A binder at this site on corrinoid adenosyltransferase faced a mixed surface, with aromatic and aliphatic side chains lying among charged groups on helices and loops. The chemical problem was to cover the oily parts without stranding the polar ones away from water. All structures and binding effects described here came from a prediction model, not from laboratory measurement.

The target's sequence: MTTFYTRKGDQGYTDLLGGRVAKYDARPEAFGTIDEATAQIGYARAISSSERTAAILVDVQRDLYLMMAELAFATDMQQDRYHIAQEQLDRIEAETDRLSEDVPLPPHFILPGDTVPGAALDVARTVVRRAERLVVKLFHEEEVSNELVPAYLNRLSSLLFILGRFEDQQAGITPTRAKQD

The starting design, a 71-residue minibinder: SVSDEFLAELTDDDLVLGAVHYIIRAYLDALDDNEELEEINIQIAKDYIRKYEKQAPGDVELIEILQGWVQ

This is the structural model for those sequences.
């Protein structure tokens, strides 16, 4: 295994990740990917003209911020103050359900890219799916004990998909089919 | 460093979450060999921790964990 030592305060970073951790370990990859997902969601929020989209995405970014803190504390501190709880999951599930009532889901695969905000949301969705795989690995390695964390990421990818279709609909665009008939 | 005026408006939870956020950023910058961003983010995290310690000095275990992470 290749181990990279941090250059700043060797002692400082060891407690965060349970000792010196190789650059390619699942834990730092999960942190980096969740950070990337937050940034991509922020980009989608910045370019969307929809206040509904912006409000949903701000709450999601706050949830991901909370998730990162939970992961940072996970191995060294018993605490219940900073964690993904059912409330966070319920909120994004409710938003997904409400959007699904307003936005017909295509019965076929679509090509991302029909609108700028929709495309940005599709990019964010793929990053969230990568973050989910990394968090599921941490969960199976018993580095994460809260099953709501991987569940949140799983449900978030669905929310971002339907939100992308909502953006396309708001622009009056019929999604481009991946398969031509 | 972060201004005292900005920090004065933050709740206990905001201070803890902010500190953790900047510690994670610094760690990732260190892994990417970006010493300049690492140092900036560590100093910001330290500002959050110092404010939290003044605001909630009784939360000794959490303060010690955060201080250890930025040492």
């Amino acid at each position: 295994m290749t181990t990279f030592y941090t250059r700043k305060g060797d002692q400082g970073y060891t407690d965060l990740l349970g000792g010196r951790v190789a650059k390619y370990d699942a834990r730092p990859e999960a942190f980096g990917t969740i950070d990337e997902a937050t940034a991509q969601i922020g980009y989608a929020r910045a370019i969307s003209s929809s206040e509904r989209t912006a409000a949903i995405l701000v709450d999601v970014q706050r949830d991901l911020y909370l998730m990162m803190a939970e992961l940072a504390f996970a191995t060294d501190m018993q605490q219940d103050r900073y964690h993904i709880a059912q409330e966070q999951l319920d909120r994004i599930e409710a938003e997904t359900d409400r959007l699904s009532e307003d936005v017909p889901l295509p019965p076929h695969f679509i090509l991302p890219g029909d609108t700028v905000p929709g495309a940005a949301l599709d990019v964010a969705r793929t990053v969230v799916r990568r973050a989910e795989r990394l968090v599921v690995k941490l969960f199976h390695e018993e580095e994460v004990s809260n099953e709501l964390v991987p569940a949140y990421l799983n449900r978030l990818s669905s929310l971002l998909f339907i939100l992308g279709r909502f953006e396309d609909q708001q622009a009056g665009i019929t999604p481009t089919r991946a398969k031509q008939d | 460093s972060v201004s005292d005026e900005f920090l004065a408006e933050l709740t206990d939870d905001d201070l803890v979450l902010g500190a953790v956020h900047y510690i994670i950023r610094a760690y990732l910058d260190a892994l990417d060999d970006n010493e300049e961003l690492e140092e900036i983010n560590i100093q910001i995290a330290k500002d959050y921790i110092r404010k939290y310690e003044k605001q909630a000095p009784g939360d000794v275990e959490l303060i010690e964990i955060l201080q250890g992470w930025v040492q």

In the starting model, the binder's helix 2 ran across the target from Tyr82 to Lys23, while its helix 4 lay against the target's Phe73 and Met77. Each round mutated the incumbent, the best design so far, and was judged against it.

## Round 1: Ala26Glu and Asp33Leu

After Ala26Glu and Asp33Leu, predicted affinity for the target was far lower. Neither original residue had a steady contact. The new glutamate met the target's Leu16, the new leucine found no partner, and the binder's Val16 lost the target's Phe73. A charge beside a hydrophobic side chain may have been costly, but the two mutations could not be separated.

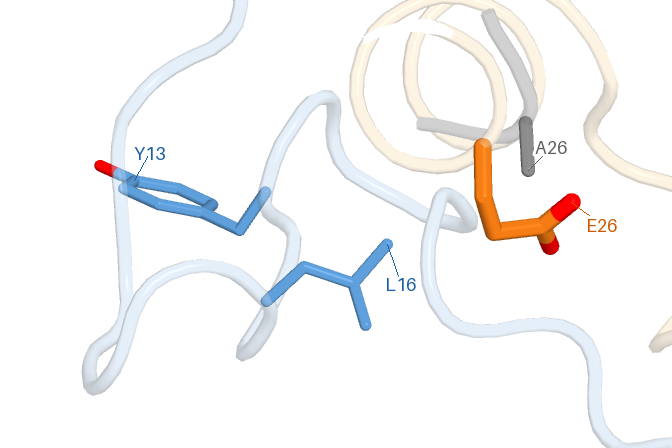
Ala26Glu near the target's Tyr13 and Leu16, with the old side chain gray, the new one orange and target residues blue. These views use one predicted model apiece and draw its polar contacts as dashes; the description keeps to bonds found in a majority of the models.

## Round 2: Glu38Leu

Glu38Leu brought no real change from the incumbent in predicted binding. On the binder's helix 3, glutamate had grazed the target's Tyr13, and leucine merely grazed its Leu16. The position seemed too peripheral for a hydrophobic group to gain much, and the starting design stayed.

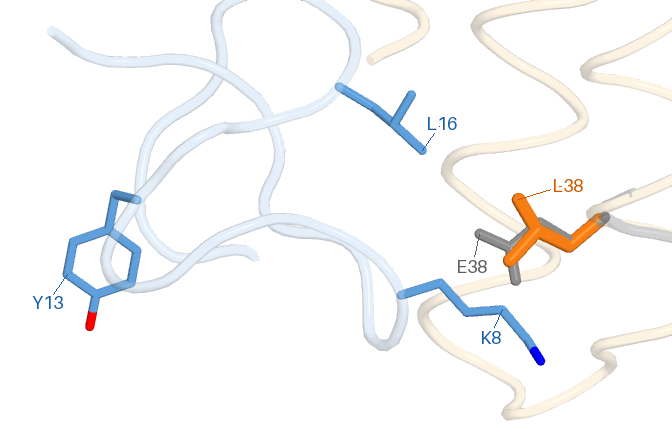
Glu38Leu with the target's Lys8, Tyr13 and Leu16.

## Round 3: Leu31Ile

Leu31Ile was modeled next, and it appeared to enhance binding. This helix 2 position kept its contact with the target's Pro28 and its backbone hydrogen bond to Lys23, and now also nestled against Thr14 and Lys23. The binder settled differently, bringing its Tyr27 to the target's Thr14 and its Asp33 into a salt bridge with Lys23.

Isoleucine branches closer to the backbone than leucine, a shape that probably suited these target loops better. The variant became the incumbent.

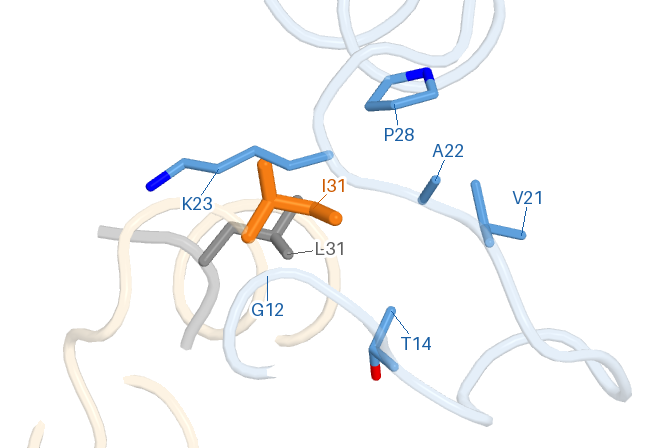
Leu31Ile among the target's Thr14, Val21, Lys23 and Pro28.

## Round 4: Leu62Pro

Within the binder, Leu62Pro decreased predicted affinity. Leucine on helix 4 had covered the target's Phe73 and Met77, whereas proline reached only Met77. Proline also lacks the backbone NH that helical hydrogen bonding uses, so lost coverage and a disturbed helix were both plausible causes.

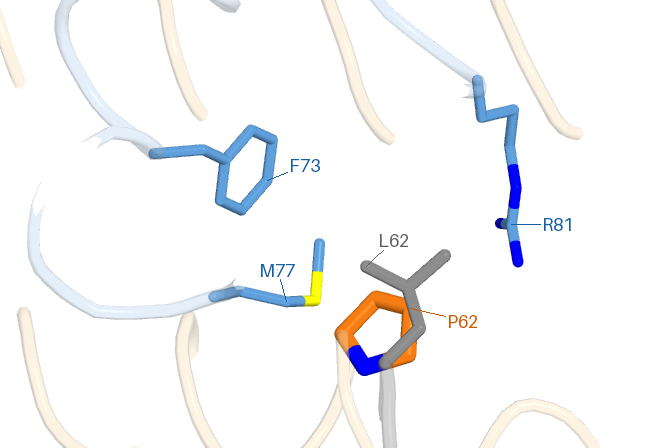
Leu62Pro beside the target's Phe73, Met77 and Arg81.

## Round 5: Ala30Gln and Trp69Gln

With Ala30Gln and Trp69Gln, modeled engagement with the target faded. The binder's Gln30 gained a hydrogen bond to the target's Thr14, and Gln69 bonded to the backbone of the target's Asp15 and Leu17. Tryptophan, however, had lain against the target's Leu17, Ala72, Phe73 and Asp76, hydrogen bonding to the last. The new polar links apparently could not replace that broad ring, although either mutation may have contributed.

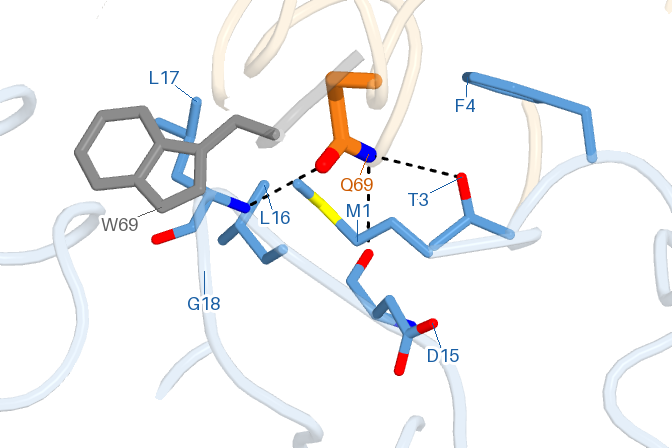
Trp69Gln near the target's Asp15, Leu16 and Leu17.

## Round 6: Leu28Ala and Ile42Pro

The variant carrying Leu28Ala and Ile42Pro was dropped, being predicted to bind worse. The binder's Leu28 had rested on the target's Phe31 and Gly32, and its Ile42 on the target's Leu16. Neither replacement held a steady contact. Both mutations removed hydrophobic coverage, and proline may also have strained helix 3.

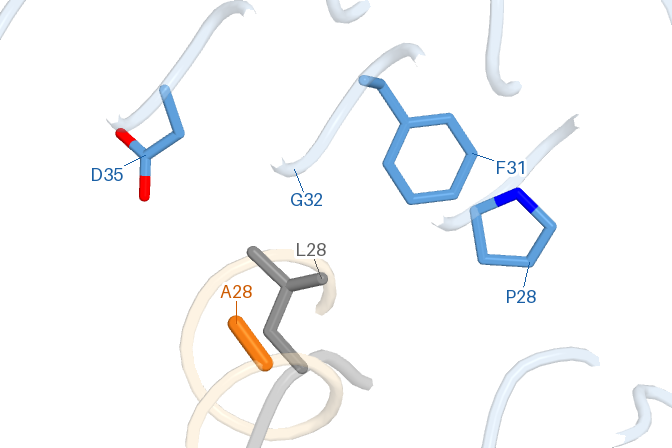
Leu28Ala facing the target's Pro28, Phe31, Gly32 and Asp35.

## Round 7: Ile24Pro and Ile31Leu

After Ile24Pro and Ile31Leu, computed affinity was far lower. The binder's Ile24 had spanned the target's Phe31, Met68 and Ala72; proline kept only Phe31 of these and added Leu17. The restored Leu31 touched just the target's Lys23. The binder moved, and its Tyr27 and Leu28 both left the target's Phe31. Besides undoing an earlier gain, this pair put a proline inside the main binding helix, probably distorting it.

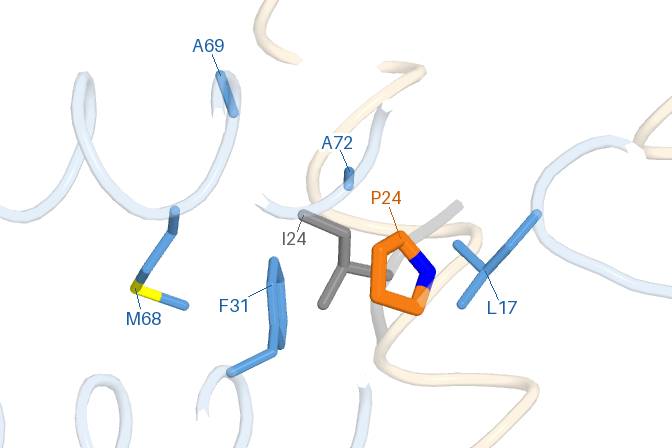
Ile24Pro with the target's Leu17, Phe31, Met68 and Ala72.

## Round 8: Ile44Ala

Ile44Ala left predicted binding about level with the incumbent, which was retained. Neither side chain at this helix 3 position steadily touched the target. The backbone hydrogen bond from the binder's Ile31 to the target's Lys23 disappeared, suggesting that it mattered little.

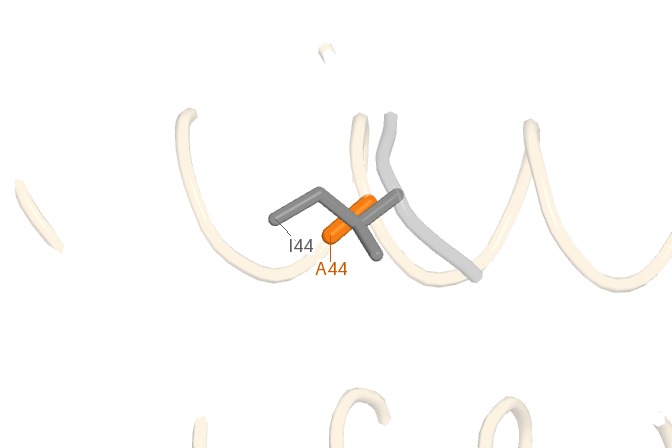
Ile44Ala, with no target residue close enough to be drawn.

## Round 9: His21Tyr and Asp33Gly

His21Tyr and Asp33Gly were modeled together and appeared to enhance binding. Histidine on helix 2 had contacted only the target's Tyr65. Tyrosine kept that contact, extended to Met68 and Asp35, and hydrogen bonded to Asp35. In the binder's loop, Gly33 gave up the salt bridge to the target's Lys23.

Tyrosine offers a ring for nonpolar neighbors and a hydroxyl for a carboxylate, making it the likelier source of the gain, though it was not tested alone. Both mutations passed into the new incumbent.

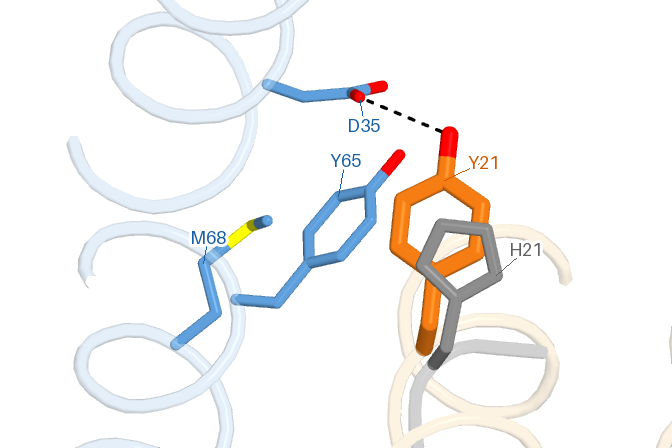
His21Tyr beside the target's Asp35, Tyr65 and Met68.

## Round 10: Tyr21His and Ala26Val

Within the binder, Tyr21His and Ala26Val decreased expected affinity. Histidine again reached only the target's Tyr65, forfeiting Met68 and Asp35, while valine made firmer contact with the target's Leu16 than alanine had. Because the binder's Gly33 remained, the decline supported a role for its Tyr21, but valine could have shared the blame.

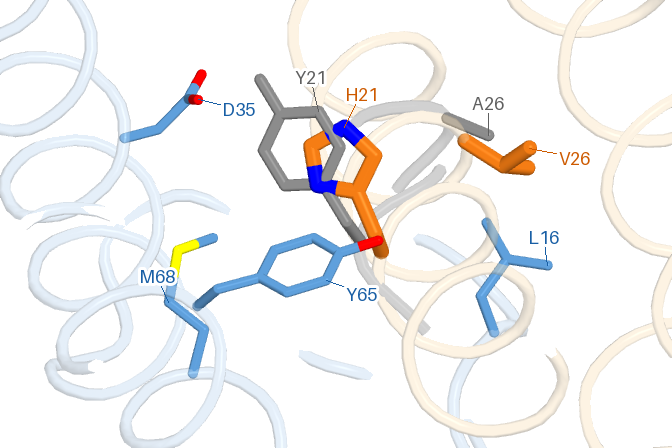
Tyr21His and Ala26Val with the target's Leu16, Asp35, Tyr65 and Met68.

## Round 11: Leu17Tyr and Tyr27Gly

With Leu17Tyr and Tyr27Gly, predicted engagement weakened. The binder's new Tyr17 kept the target's Leu66 and Tyr82 and added Ala69. Its Tyr27, however, had been surrounded by the target's Thr14, Leu16, Leu17, Val21, Pro28 and Phe31, and glycine only skimmed that region as the binder repositioned. Emptying this space with a residue that also favors helices poorly seemed the likelier cause.

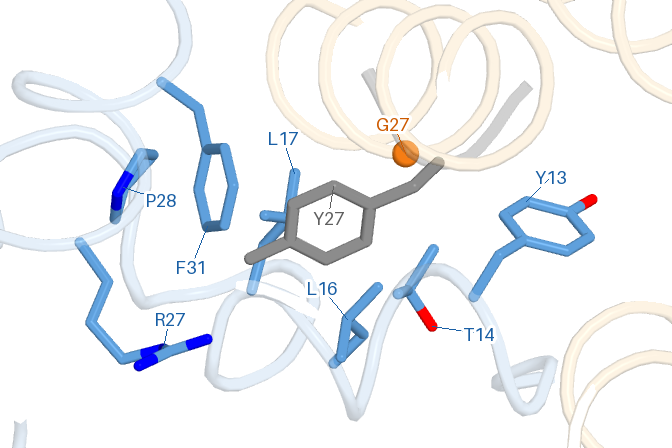
Tyr27Gly amid the target's Thr14, Leu16, Leu17, Pro28 and Phe31.

## Round 12: Trp69Phe

The Trp69Phe variant was set aside, with weaker predicted binding. Phenylalanine kept the target's Leu17 and Phe73 and picked up Met77, but lost Ala72 and Asp76, including the hydrogen bond. This single mutation suggested that aromatic character was not enough. Tryptophan combines a larger ring with an NH donor, a combination that neither phenylalanine nor the earlier glutamine supplied.

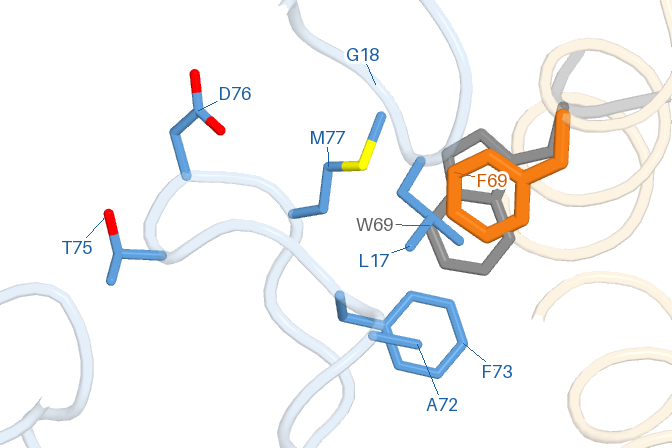
Trp69Phe near the target's Leu17, Ala72, Phe73, Asp76 and Met77.

## Round 13: Val20Leu and Glu38Tyr

After Val20Leu and Glu38Tyr, modeled affinity fell sharply. Leucine met the target's Ala69 and Phe73 just as valine had, and tyrosine reached the target's Tyr13. Yet the binder shifted, its Val16 leaving the target's Phe73 and its Tyr21 leaving Met68. The longer leucine may have wedged the helices apart. Position 38 had tolerated leucine earlier, but that did not clear the bulkier tyrosine.

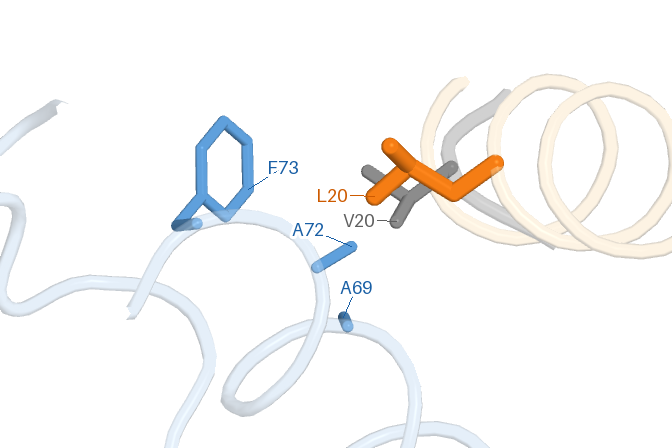
Val20Leu against the target's Ala69, Ala72 and Phe73.

## Round 14: Asp12Phe and Leu28Asn

Asp12Phe with Leu28Asn was a large regression from the incumbent in predicted binding. Aspartate had only brushed the target's Tyr82, and phenylalanine found no steady partner. Asparagine made just glancing contact with the target's Pro28 and Phe31, where leucine had sat firmly. A polar amide was probably a poor match for those rings, though an exposed phenylalanine may have added to the cost.

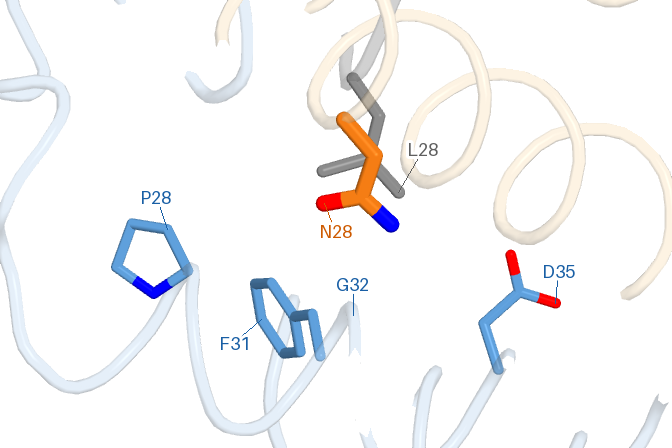
Leu28Asn facing the target's Pro28, Phe31, Gly32 and Asp35.

## Round 15: Ile65Leu

When Ile65Leu was modeled, it appeared to leave binding essentially unaffected. This helix 4 position kept the target's Met77 and exchanged Asp76 for Phe73. Elsewhere, the binder's Tyr27 traded the target's Leu16 and Leu17 for Phe4 and Tyr5. One set of largely hydrophobic contacts seemed to compensate for another, and the incumbent kept isoleucine.

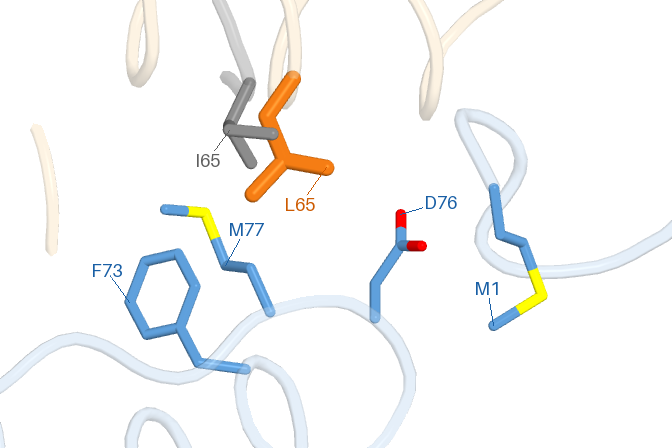
Ile65Leu with the target's Phe73, Asp76 and Met77.

## Round 16: Ala26Tyr and Leu28Trp

Within the binder, Ala26Tyr and Leu28Trp greatly decreased predicted affinity. Tyrosine, like alanine, hardly reached the target's Leu16. Tryptophan hydrogen bonded to the backbone of the target's Pro28 and touched Gly32, but lost Phe31. The salt bridge between the binder's Arg25 and the target's Asp35 also broke. Tryptophan may have been too bulky for leucine's place, although its effect was not isolated.

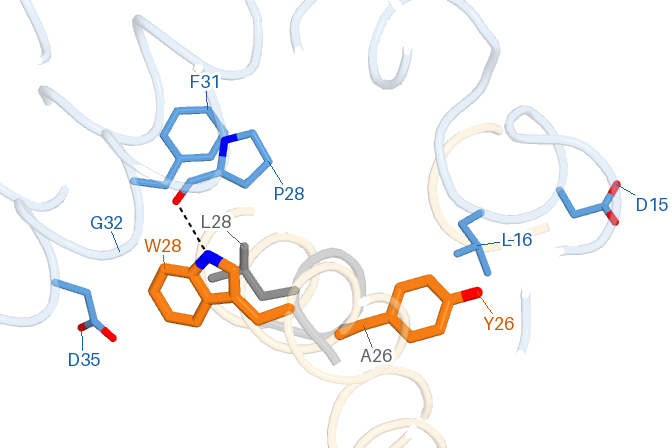
Leu28Trp and Ala26Tyr near the target's Leu16, Pro28, Phe31, Gly32 and Asp35.

## Round 17: Tyr21Phe and Leu28Ala

With Tyr21Phe and Leu28Ala, computed engagement faded steeply. Phenylalanine preserved the contacts with the target's Asp35, Tyr65 and Met68 but, lacking a hydroxyl, lost the hydrogen bond to Asp35. Alanine fell short of the target's Pro28 and Phe31. Both losses could have mattered, and their shares remained unknown.

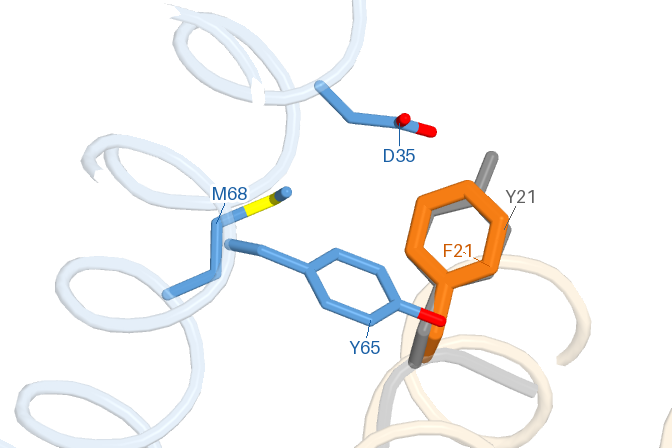
Tyr21Phe beside the target's Asp35, Tyr65 and Met68.

## What the predictions favored

The best design overall was the incumbent from round 9, carrying His21Tyr, Leu31Ile and Asp33Gly. It was predicted to bind better than the starting design, and its interface was modeled with confidence.

Its sequence: SVSDEFLAELTDDDLVLGAVYYIIRAYLDAIDGNEELEEINIQIAKDYIRKYEKQAPGDVELIEILQGWVQ

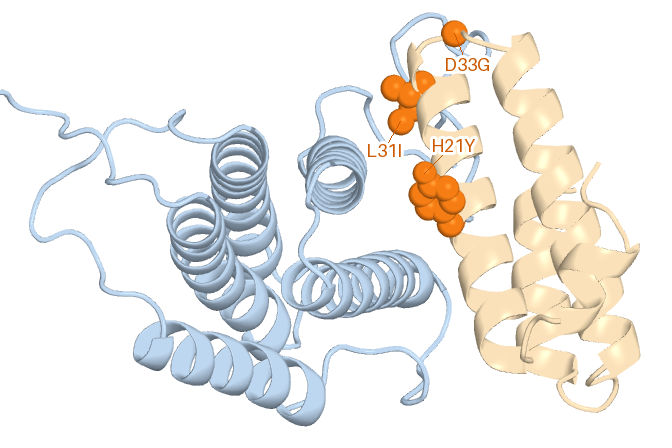
The final complex, with the target pale blue, the binder pale orange and side chains that differ from the start as orange spheres.

The predictions favored a closely fitted hydrophobic face on the binder's helix 2: Val20 against the target's Ala69 and Phe73, Ile24 and Leu28 around its Phe31, Tyr27 among its Leu16, Leu17 and Pro28, and Ile31 beside its Thr14 and Lys23. On helix 4, they favored Leu62 over the target's Phe73 and Met77, with either isoleucine or leucine at binder position 65. Near the target's aspartates, they favored rings that could also donate a hydrogen bond: the binder's Tyr21 for Asp35 and Trp69 for Asp76.

Single mutations supported Ile31, Trp69 and leucine over proline at position 62, while the other preferences rested on pairs. Binder position 28 appeared to need a medium-sized hydrophobic side chain, since every variant making it smaller, polar or bulkier fared worse. The predictions argued against proline in the binding helices, extra bulk at position 20, stripping the ring from position 27, and trading well-fitted hydrophobic contact for hydrogen bonds alone.